How does a small protein grip a helical surface that is partly greasy and partly charged? The site here mixes leucine, isoleucine and aromatic side chains with a good many carboxylates, so a binder has to cover the former without stranding the latter. The target is a sigma-70 family RNA polymerase sigma factor from Eubacteriales.

Target sequence: MDIGKEAFCDYIEQYQRRMFRVARGILYHDEDAEDAVGESILKAYEKRNQLKNPDKFRPWIMKIVVHESYRIARKRGRTDYLEDSPGTEIPTEDSHYELWDLVNTLDEEFRVVTILFYYEDLSLKEIGMILDIPVGTVKSRLTRARAKLKHLI

The starting point is a 76-residue minibinder: MKMTLEELKEAYKKYKEFDSLEERVAFLRELYLKILEILFEIDKSEDKKEREELIELFKEVWKIYFRLYIELEEEQ

Structure prediction before any mutation:
Amino acid sequence: MDIGKEAFCDYIEQYQRRMFRVARGILYHDEDAEDAVGESILKAYEKRNQLKNPDKFRPWIMKIVVHESYRIARKRGRTDYLEDSPGTEIPTEDSHYELWDLVNTLDEEFRVVTILFYYEDLSLKEIGMILDIPVGTVKSRLTRARAKLKHLI
Amino acid sequence: MKMTLEELKEAYKKYKEFDSLEERVAFLRELYLKILEILFEIDKSEDKKEREELIELFKEVWKIYFRLYIELEEEQ
């Protein structure tokens, strides 16, 4: 079974902001994350016949986004200094710190599993398949991420 | 009907002619969806150069659409 044109477009509209959030967790620049999502939509379109169960669209599309984001990150690491923290202005300062701001202080490997688990509501097994790492590694990264965030509260 | 690559590029430039953010978002949404529909129908083997240019145009249109879409949501 494959996704029809209408269903594919509806899924993209449903997920495009969430795809950007995942990409932004890997890539520090908005433009790079936009590029990653746009490329992911095209790859999802090309591979649409590979999705056999519509209920698995979320983990499927997120795997594509993660892979495209890391591809871009690798190119950036060769030509840019990754130590440049995102200097992007976070929204107008007020007394509310979003959990997102705290998550962005995590090192990348902890940040990515945190986003996939808490924001995208993916299972440990799905995250392992998306990141190509053992489930035990996903668990340990989440445990460490929670510990790091607890110190910031 | 199939729009040519050049007609799609010309349509893309017209989004600036709309006065409101809401109209620009709606126009660009329809445009990127149209490009995807054309890509759905093109055999990979037919015209590799044109397909590559359509892919690049899609990425440009979608990116501008997405930026304006986020801006529109923040105003609401």

All structures here are computer models, and every effect on binding is predicted from them, not measured. The binder meets the target with its second and third helices. Each new design makes two swaps in the binder and is compared with the working design, the best so far.

The first design changes leucine 36 to isoleucine and phenylalanine 58 to methionine, and it ranks lower. In helix 2, Ile36 settles against the target's Phe8, which leucine only grazed. In helix 3, Met58 keeps the target's Ile41 and Leu42 but loses Gly38. A flat ring may cover the space over that glycine better than a flexible chain does.

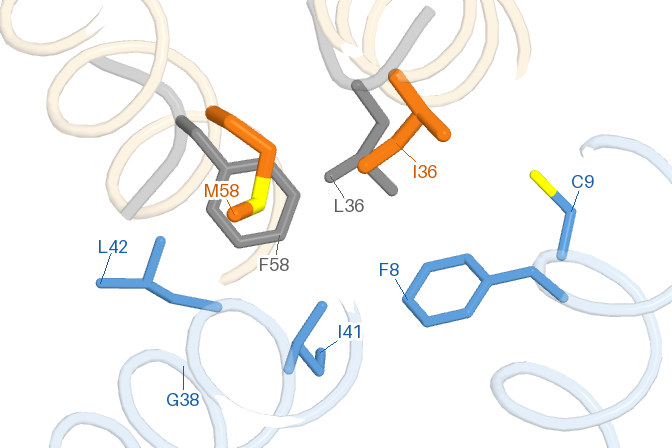
Binder swaps Leu36 to Ile and Phe58 to Met near the target's Phe8, Gly38, Ile41 and Leu42, with old side chains gray, new ones orange and target residues blue. These views use one predicted model apiece and draw its polar contacts as dashes; the discussion ignores those that don't recur across predictions.

Arginine 29 to lysine with phenylalanine 66 to tyrosine gives a predicted gain. Lys29 preserves the salt bridge to the target's Glu13 and now lies against Cys9. Tyr66 covers the target's Gln16, Arg17 and Phe20 as before, while the binder's Tyr69 picks up Glu13 and Arg17. Both swaps carry into the working design.

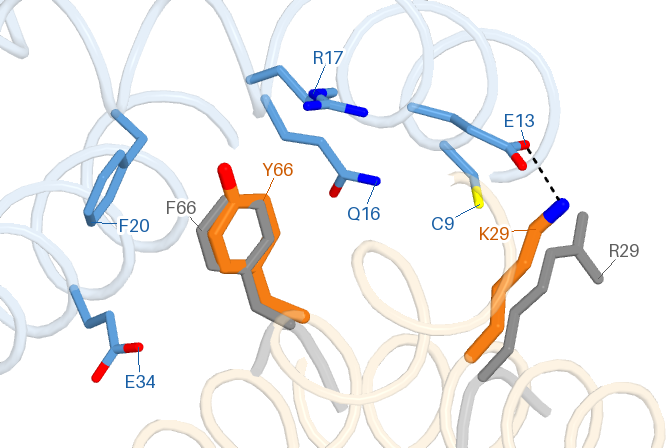
Arg29 to Lys and Phe66 to Tyr beside the target's Cys9, Glu13, Gln16, Arg17 and Phe20.

Swapping phenylalanine 58 to leucine and lysine 63 to arginine brings a large predicted loss. Arg63 still finds carboxylates, bridging to the target's Glu34 and Asp35 in place of Glu31. The shorter Leu58, however, has no lasting hold on the target's Gly38, Ile41 or Leu42.

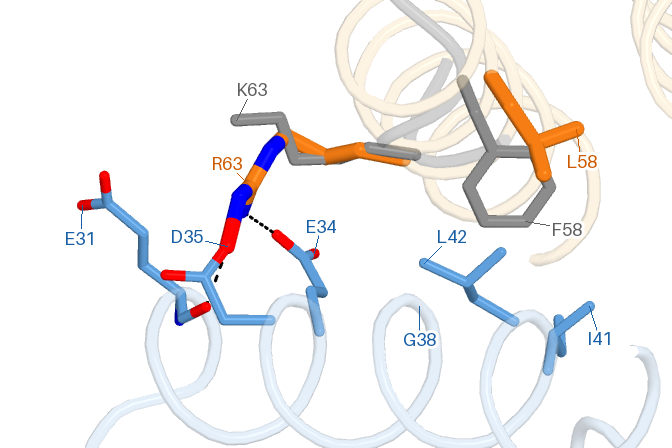
Phe58 to Leu and Lys63 to Arg with the target's Glu31, Glu34, Asp35, Gly38, Ile41 and Leu42.

Phenylalanine 58 to leucine returns alongside glutamate 73 to lysine, and the design ranks far lower. Position 73 only brushes the target's Arg17 with either side chain, while Leu58 again loses its patch. The shared leucine is the likeliest cause of both drops.

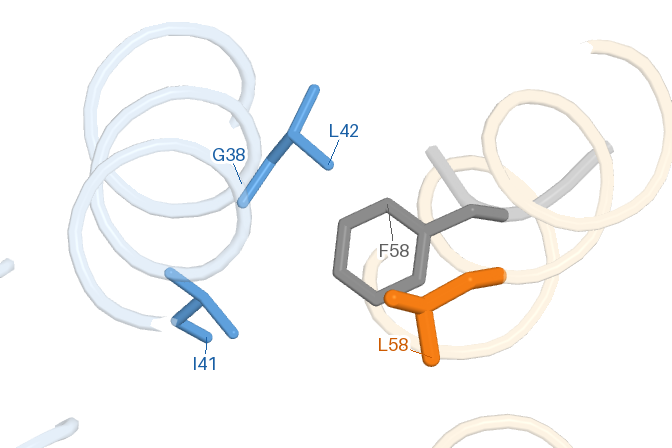
Phe58 to Leu opposite the target's Gly38, Ile41 and Leu42.

Leucine 39 to phenylalanine plus tyrosine 65 to aspartate is predicted to be very damaging. Leu39 scarcely reached the target's Leu42, whereas Tyr65 lay against its Gln16 and hydrogen-bonded to it. Aspartate puts a short, negative side chain near an already acidic surface, but the model cannot place this binder reliably, so the cause is uncertain.

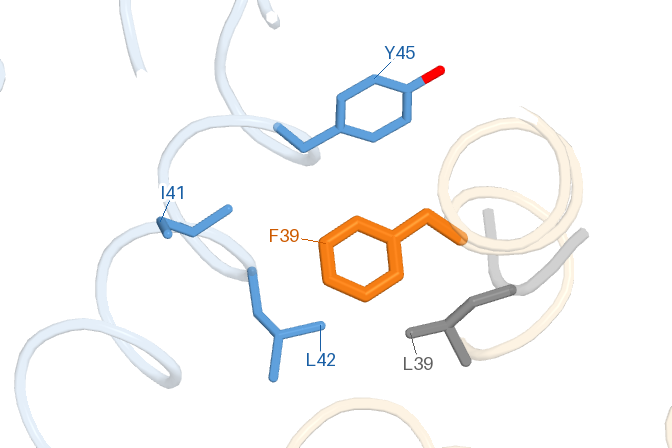
Leu39 to Phe, overlaid on the earlier design's pose, near the target's Ile41, Leu42 and Tyr45.

With leucine 33 to glycine and isoleucine 70 to valine, predicted binding is improved. Gly33 gives up most of leucine's contact with the target's Lys5 and Cys9, and Val70 stays against its Arg17. Nearby, the binder's Tyr32 reaches Cys9, and its Lys29 adds a salt bridge to Asp10 and packing against Glu13. Trimming may let helix 2 sit more snugly, although neither swap is tested alone. Both join the working design.

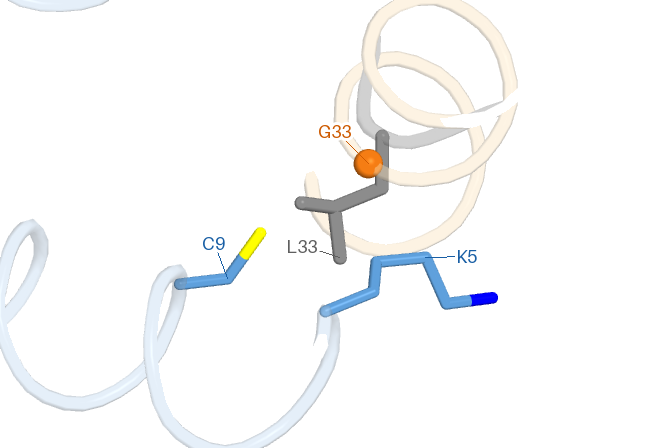
Leu33 to Gly facing the target's Lys5 and Cys9.

Changing tyrosine 65 to arginine and tyrosine 69 to phenylalanine yields what is expected to be a much weaker binder. Arg65 trades the hydrogen bond to the target's Gln16 for a salt bridge to Glu13, and Phe69 retains only Arg17. The binder shifts, and its Lys29 loses packing on the target's Cys9 and Glu13 and the bridge to Asp10. Arg65 may be competing for the same acidic spot.

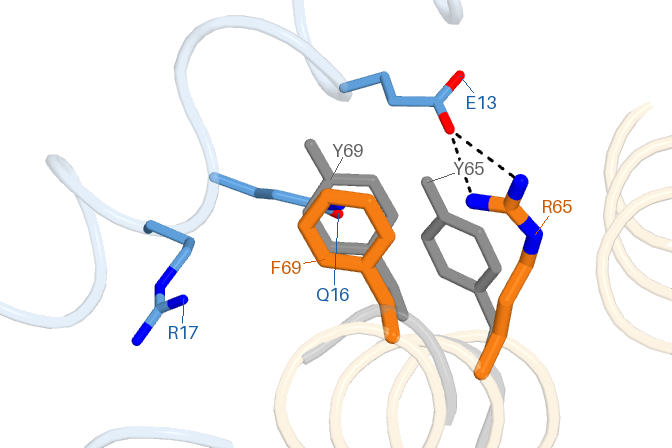
Tyr65 to Arg and Tyr69 to Phe around the target's Glu13, Gln16 and Arg17.

Leucine 36 to tyrosine with lysine 63 to isoleucine ranks far lower. Tyr36 hydrogen-bonds to the backbone of the target's Lys5 and touches Cys9, but leaves Phe8. Ile63 still rests on the target's Glu34 yet has no charge to offer Glu31 and Asp35. Either loss could matter.

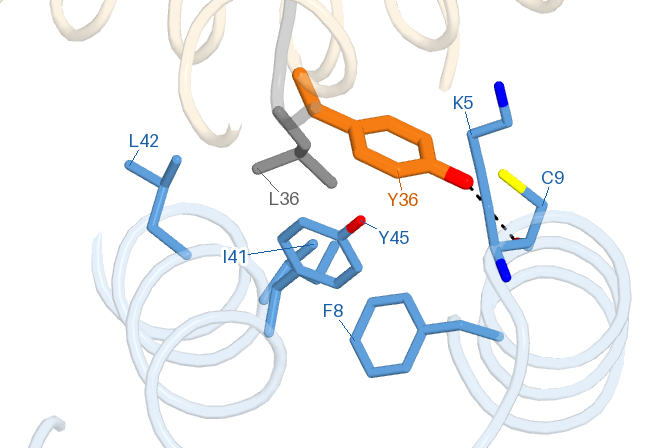
Leu36 to Tyr among the target's Lys5, Phe8, Cys9 and Tyr45.

Tryptophan 62 to phenylalanine and tyrosine 69 to serine leave predicted binding about unchanged. Phe62 keeps the target's Val37 and Ile41 and adds Ile12, while losing Glu34, Gly38 and the hydrogen bond to Gln16. Ser69 gives up tyrosine's packing but bonds to Gln16 itself, perhaps compensating. The working design stays as it is.

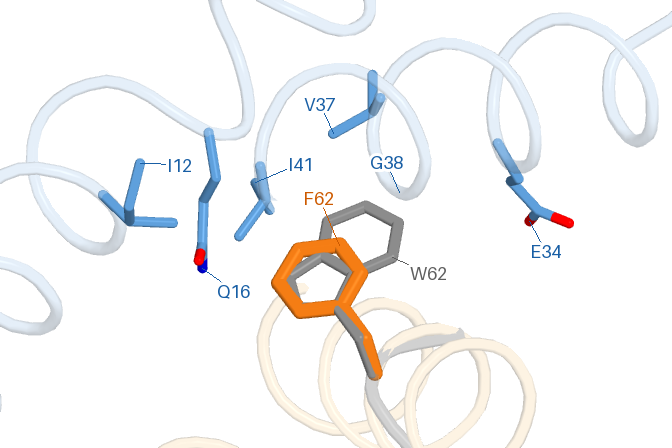
Trp62 to Phe with the target's Ile12, Gln16, Val37, Gly38 and Ile41.

A large predicted loss follows phenylalanine 58 to tryptophan and lysine 63 to aspartate. Trp58 touches the same target residues as phenylalanine. Asp63 loses its footing, and repulsion is a plausible reason, since it brings negative charge to the target's Glu31, Glu34 and Asp35.

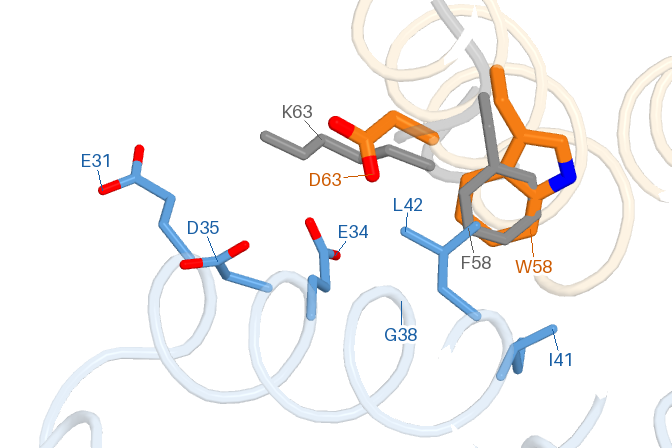
Phe58 to Trp and Lys63 to Asp opposite the target's Glu31, Glu34, Asp35, Gly38, Ile41 and Leu42.

Phenylalanine 40 to leucine together with glutamate 73 to arginine is predicted to be tolerated, with no clear gain, and is not kept. Leu40, in helix 2, holds the target's Tyr45 and Glu46 but releases Leu42, which the binder's Ile55 takes up. Arg73 forfeits a salt bridge to the target's Arg17, while the binder's Arg51 forms one with Glu46.

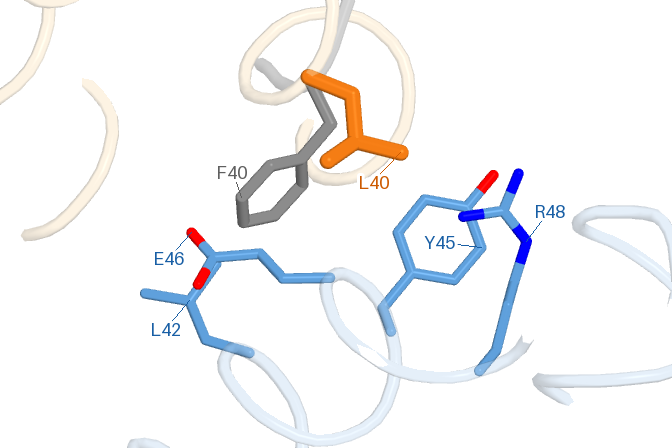
Phe40 to Leu beside the target's Leu42, Tyr45 and Glu46.

For leucine 36 to valine and phenylalanine 40 to isoleucine, predicted binding is sharply reduced. Both leave the target's Tyr45, with Val36 moving to its Cys9 and Ile40 to its Lys5, and the binder's Lys29 again loses its grip around Asp10. Side chains that branch close to the backbone may lack the reach needed here.

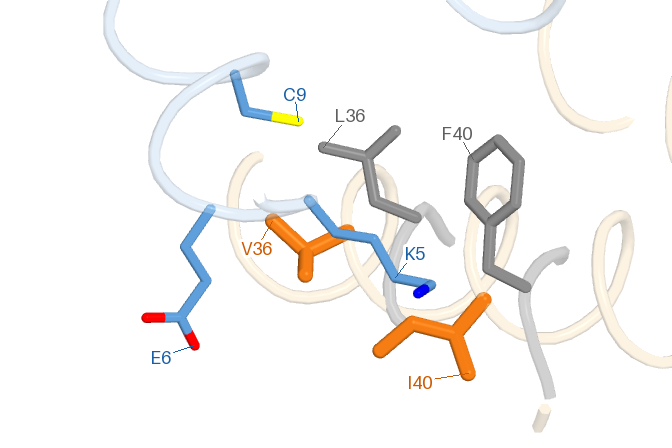
Leu36 to Val and Phe40 to Ile, with the old binder overlaid on the new pose, near the target's Lys5, Glu6 and Cys9.

The design with glutamate 30 to methionine and arginine 67 to glutamate ranks far lower. Position 30 hardly met the target to begin with. Arg67 formed a salt bridge with the target's Glu34, which glutamate would be expected to repel. That contact disappears, the binder moves, and its Lys29 contacts suffer too.

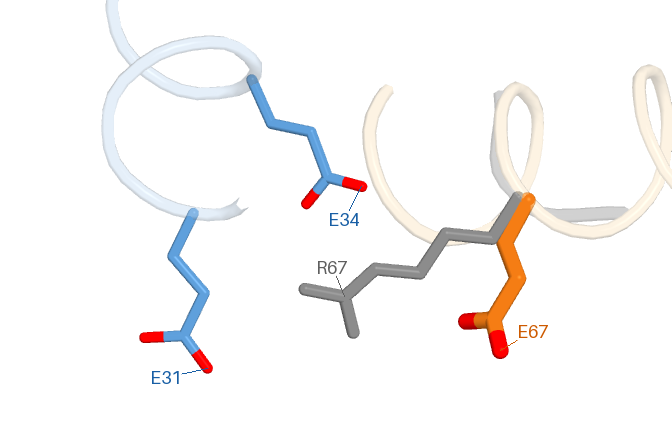
Arg67 to Glu near the target's Glu31 and Glu34.

Leucine 39 to isoleucine and tyrosine 66 to phenylalanine make little predicted difference and are not carried forward. Ile39 remains on the fringe of the target's Leu42, and Phe66 covers its Gln16, Arg17 and Phe20 just as tyrosine does. The ring appears to matter more than the hydroxyl.

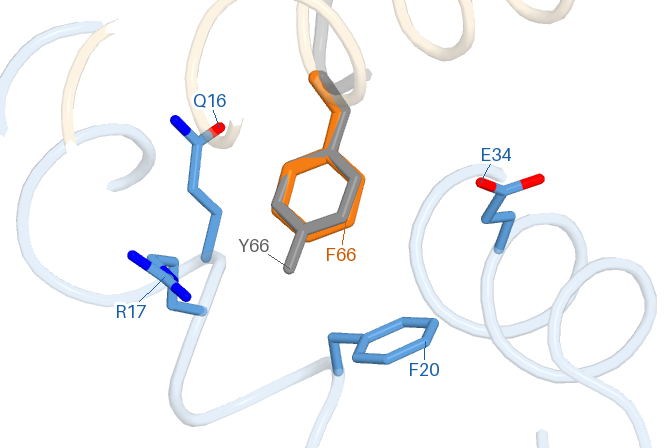
Tyr66 to Phe against the target's Gln16, Arg17 and Phe20.

Isoleucine 55 to methionine with valine 70 to phenylalanine is predicted to be strongly damaging. Met55 gains a firmer contact with the target's Leu42 and Phe70 still meets its Arg17, so the local contacts do not explain the drop. The binder does shift and lose Lys29 contacts, possibly to accommodate the added bulk.

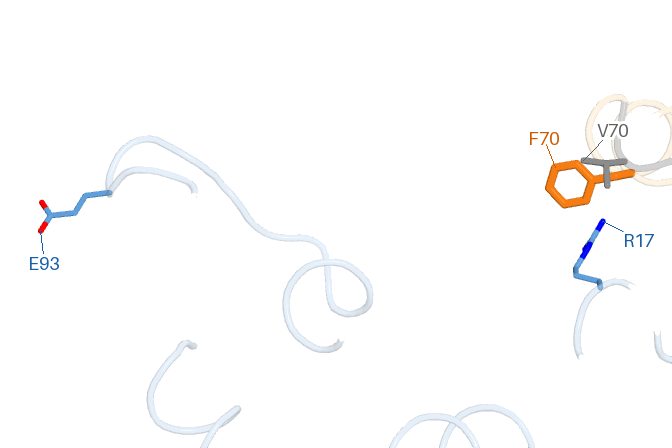
Val70 to Phe with the target's Arg17 and Glu93.

Swapping phenylalanine 40 to tyrosine and glutamate 74 to histidine produces a large predicted loss. Position 74 goes from skimming the target's Arg17 to no stable contact. Tyr40 abandons the target's Leu42, Tyr45 and Glu46 for Lys5, and the binder's Lys29 loses its bridge to Asp10. The extra hydroxyl may fit poorly where phenylalanine sat.

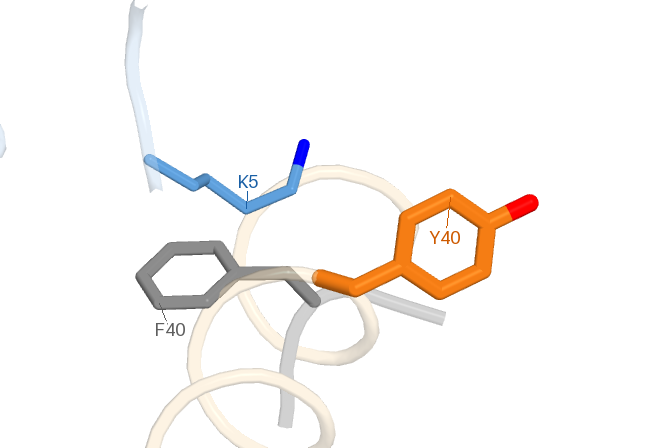
Phe40 to Tyr, with the old binder overlaid on the new pose, near the target's Lys5.

The best design overall carries Lys29, Gly33, Tyr66 and Val70. It ranks far above the start, and its interface is modelled with confidence: MKMTLEELKEAYKKYKEFDSLEERVAFLKELYGKILEILFEIDKSEDKKEREELIELFKEVWKIYYRLYVELEEEQ

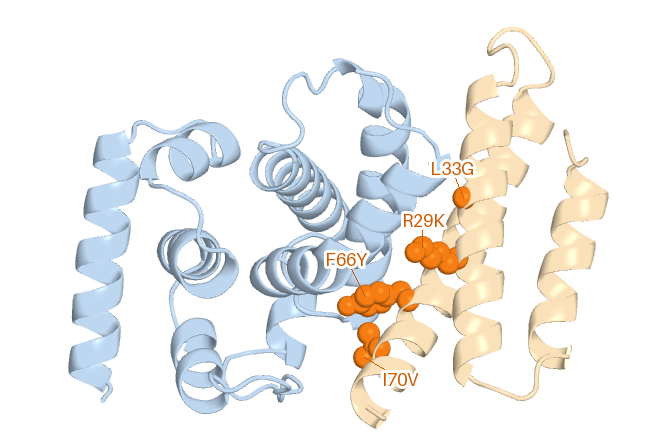
The final complex, with the target pale blue, the binder pale orange and side chains that differ from the start as orange spheres.

What does this target want? With the caveat that swaps come in pairs, the predictions favor a hydrophobic center on the binder: phenylalanine at 58 over the target's Gly38, Ile41 and Leu42, an aromatic ring at 62 against Val37 and Ile41, and leucine at 36 with phenylalanine or leucine at 40 against Tyr45. Around the target's Gln16 and Arg17, they favor tyrosine at binder position 65 and a ring at 66, while 69 and 73 appear more forgiving.

The target's acidic residues are best met by positive charge, with the binder's Lys29 at Asp10 and Glu13, its Lys63 at Glu31 and Asp35, and its Arg67 at Glu34. Small residues suit binder positions 33 and 70. The predictions argue against acids at 63, 65 or 67, leucine at 58, and swaps that pull helix 2 off the target's Tyr45 or loosen the hold of the binder's Lys29.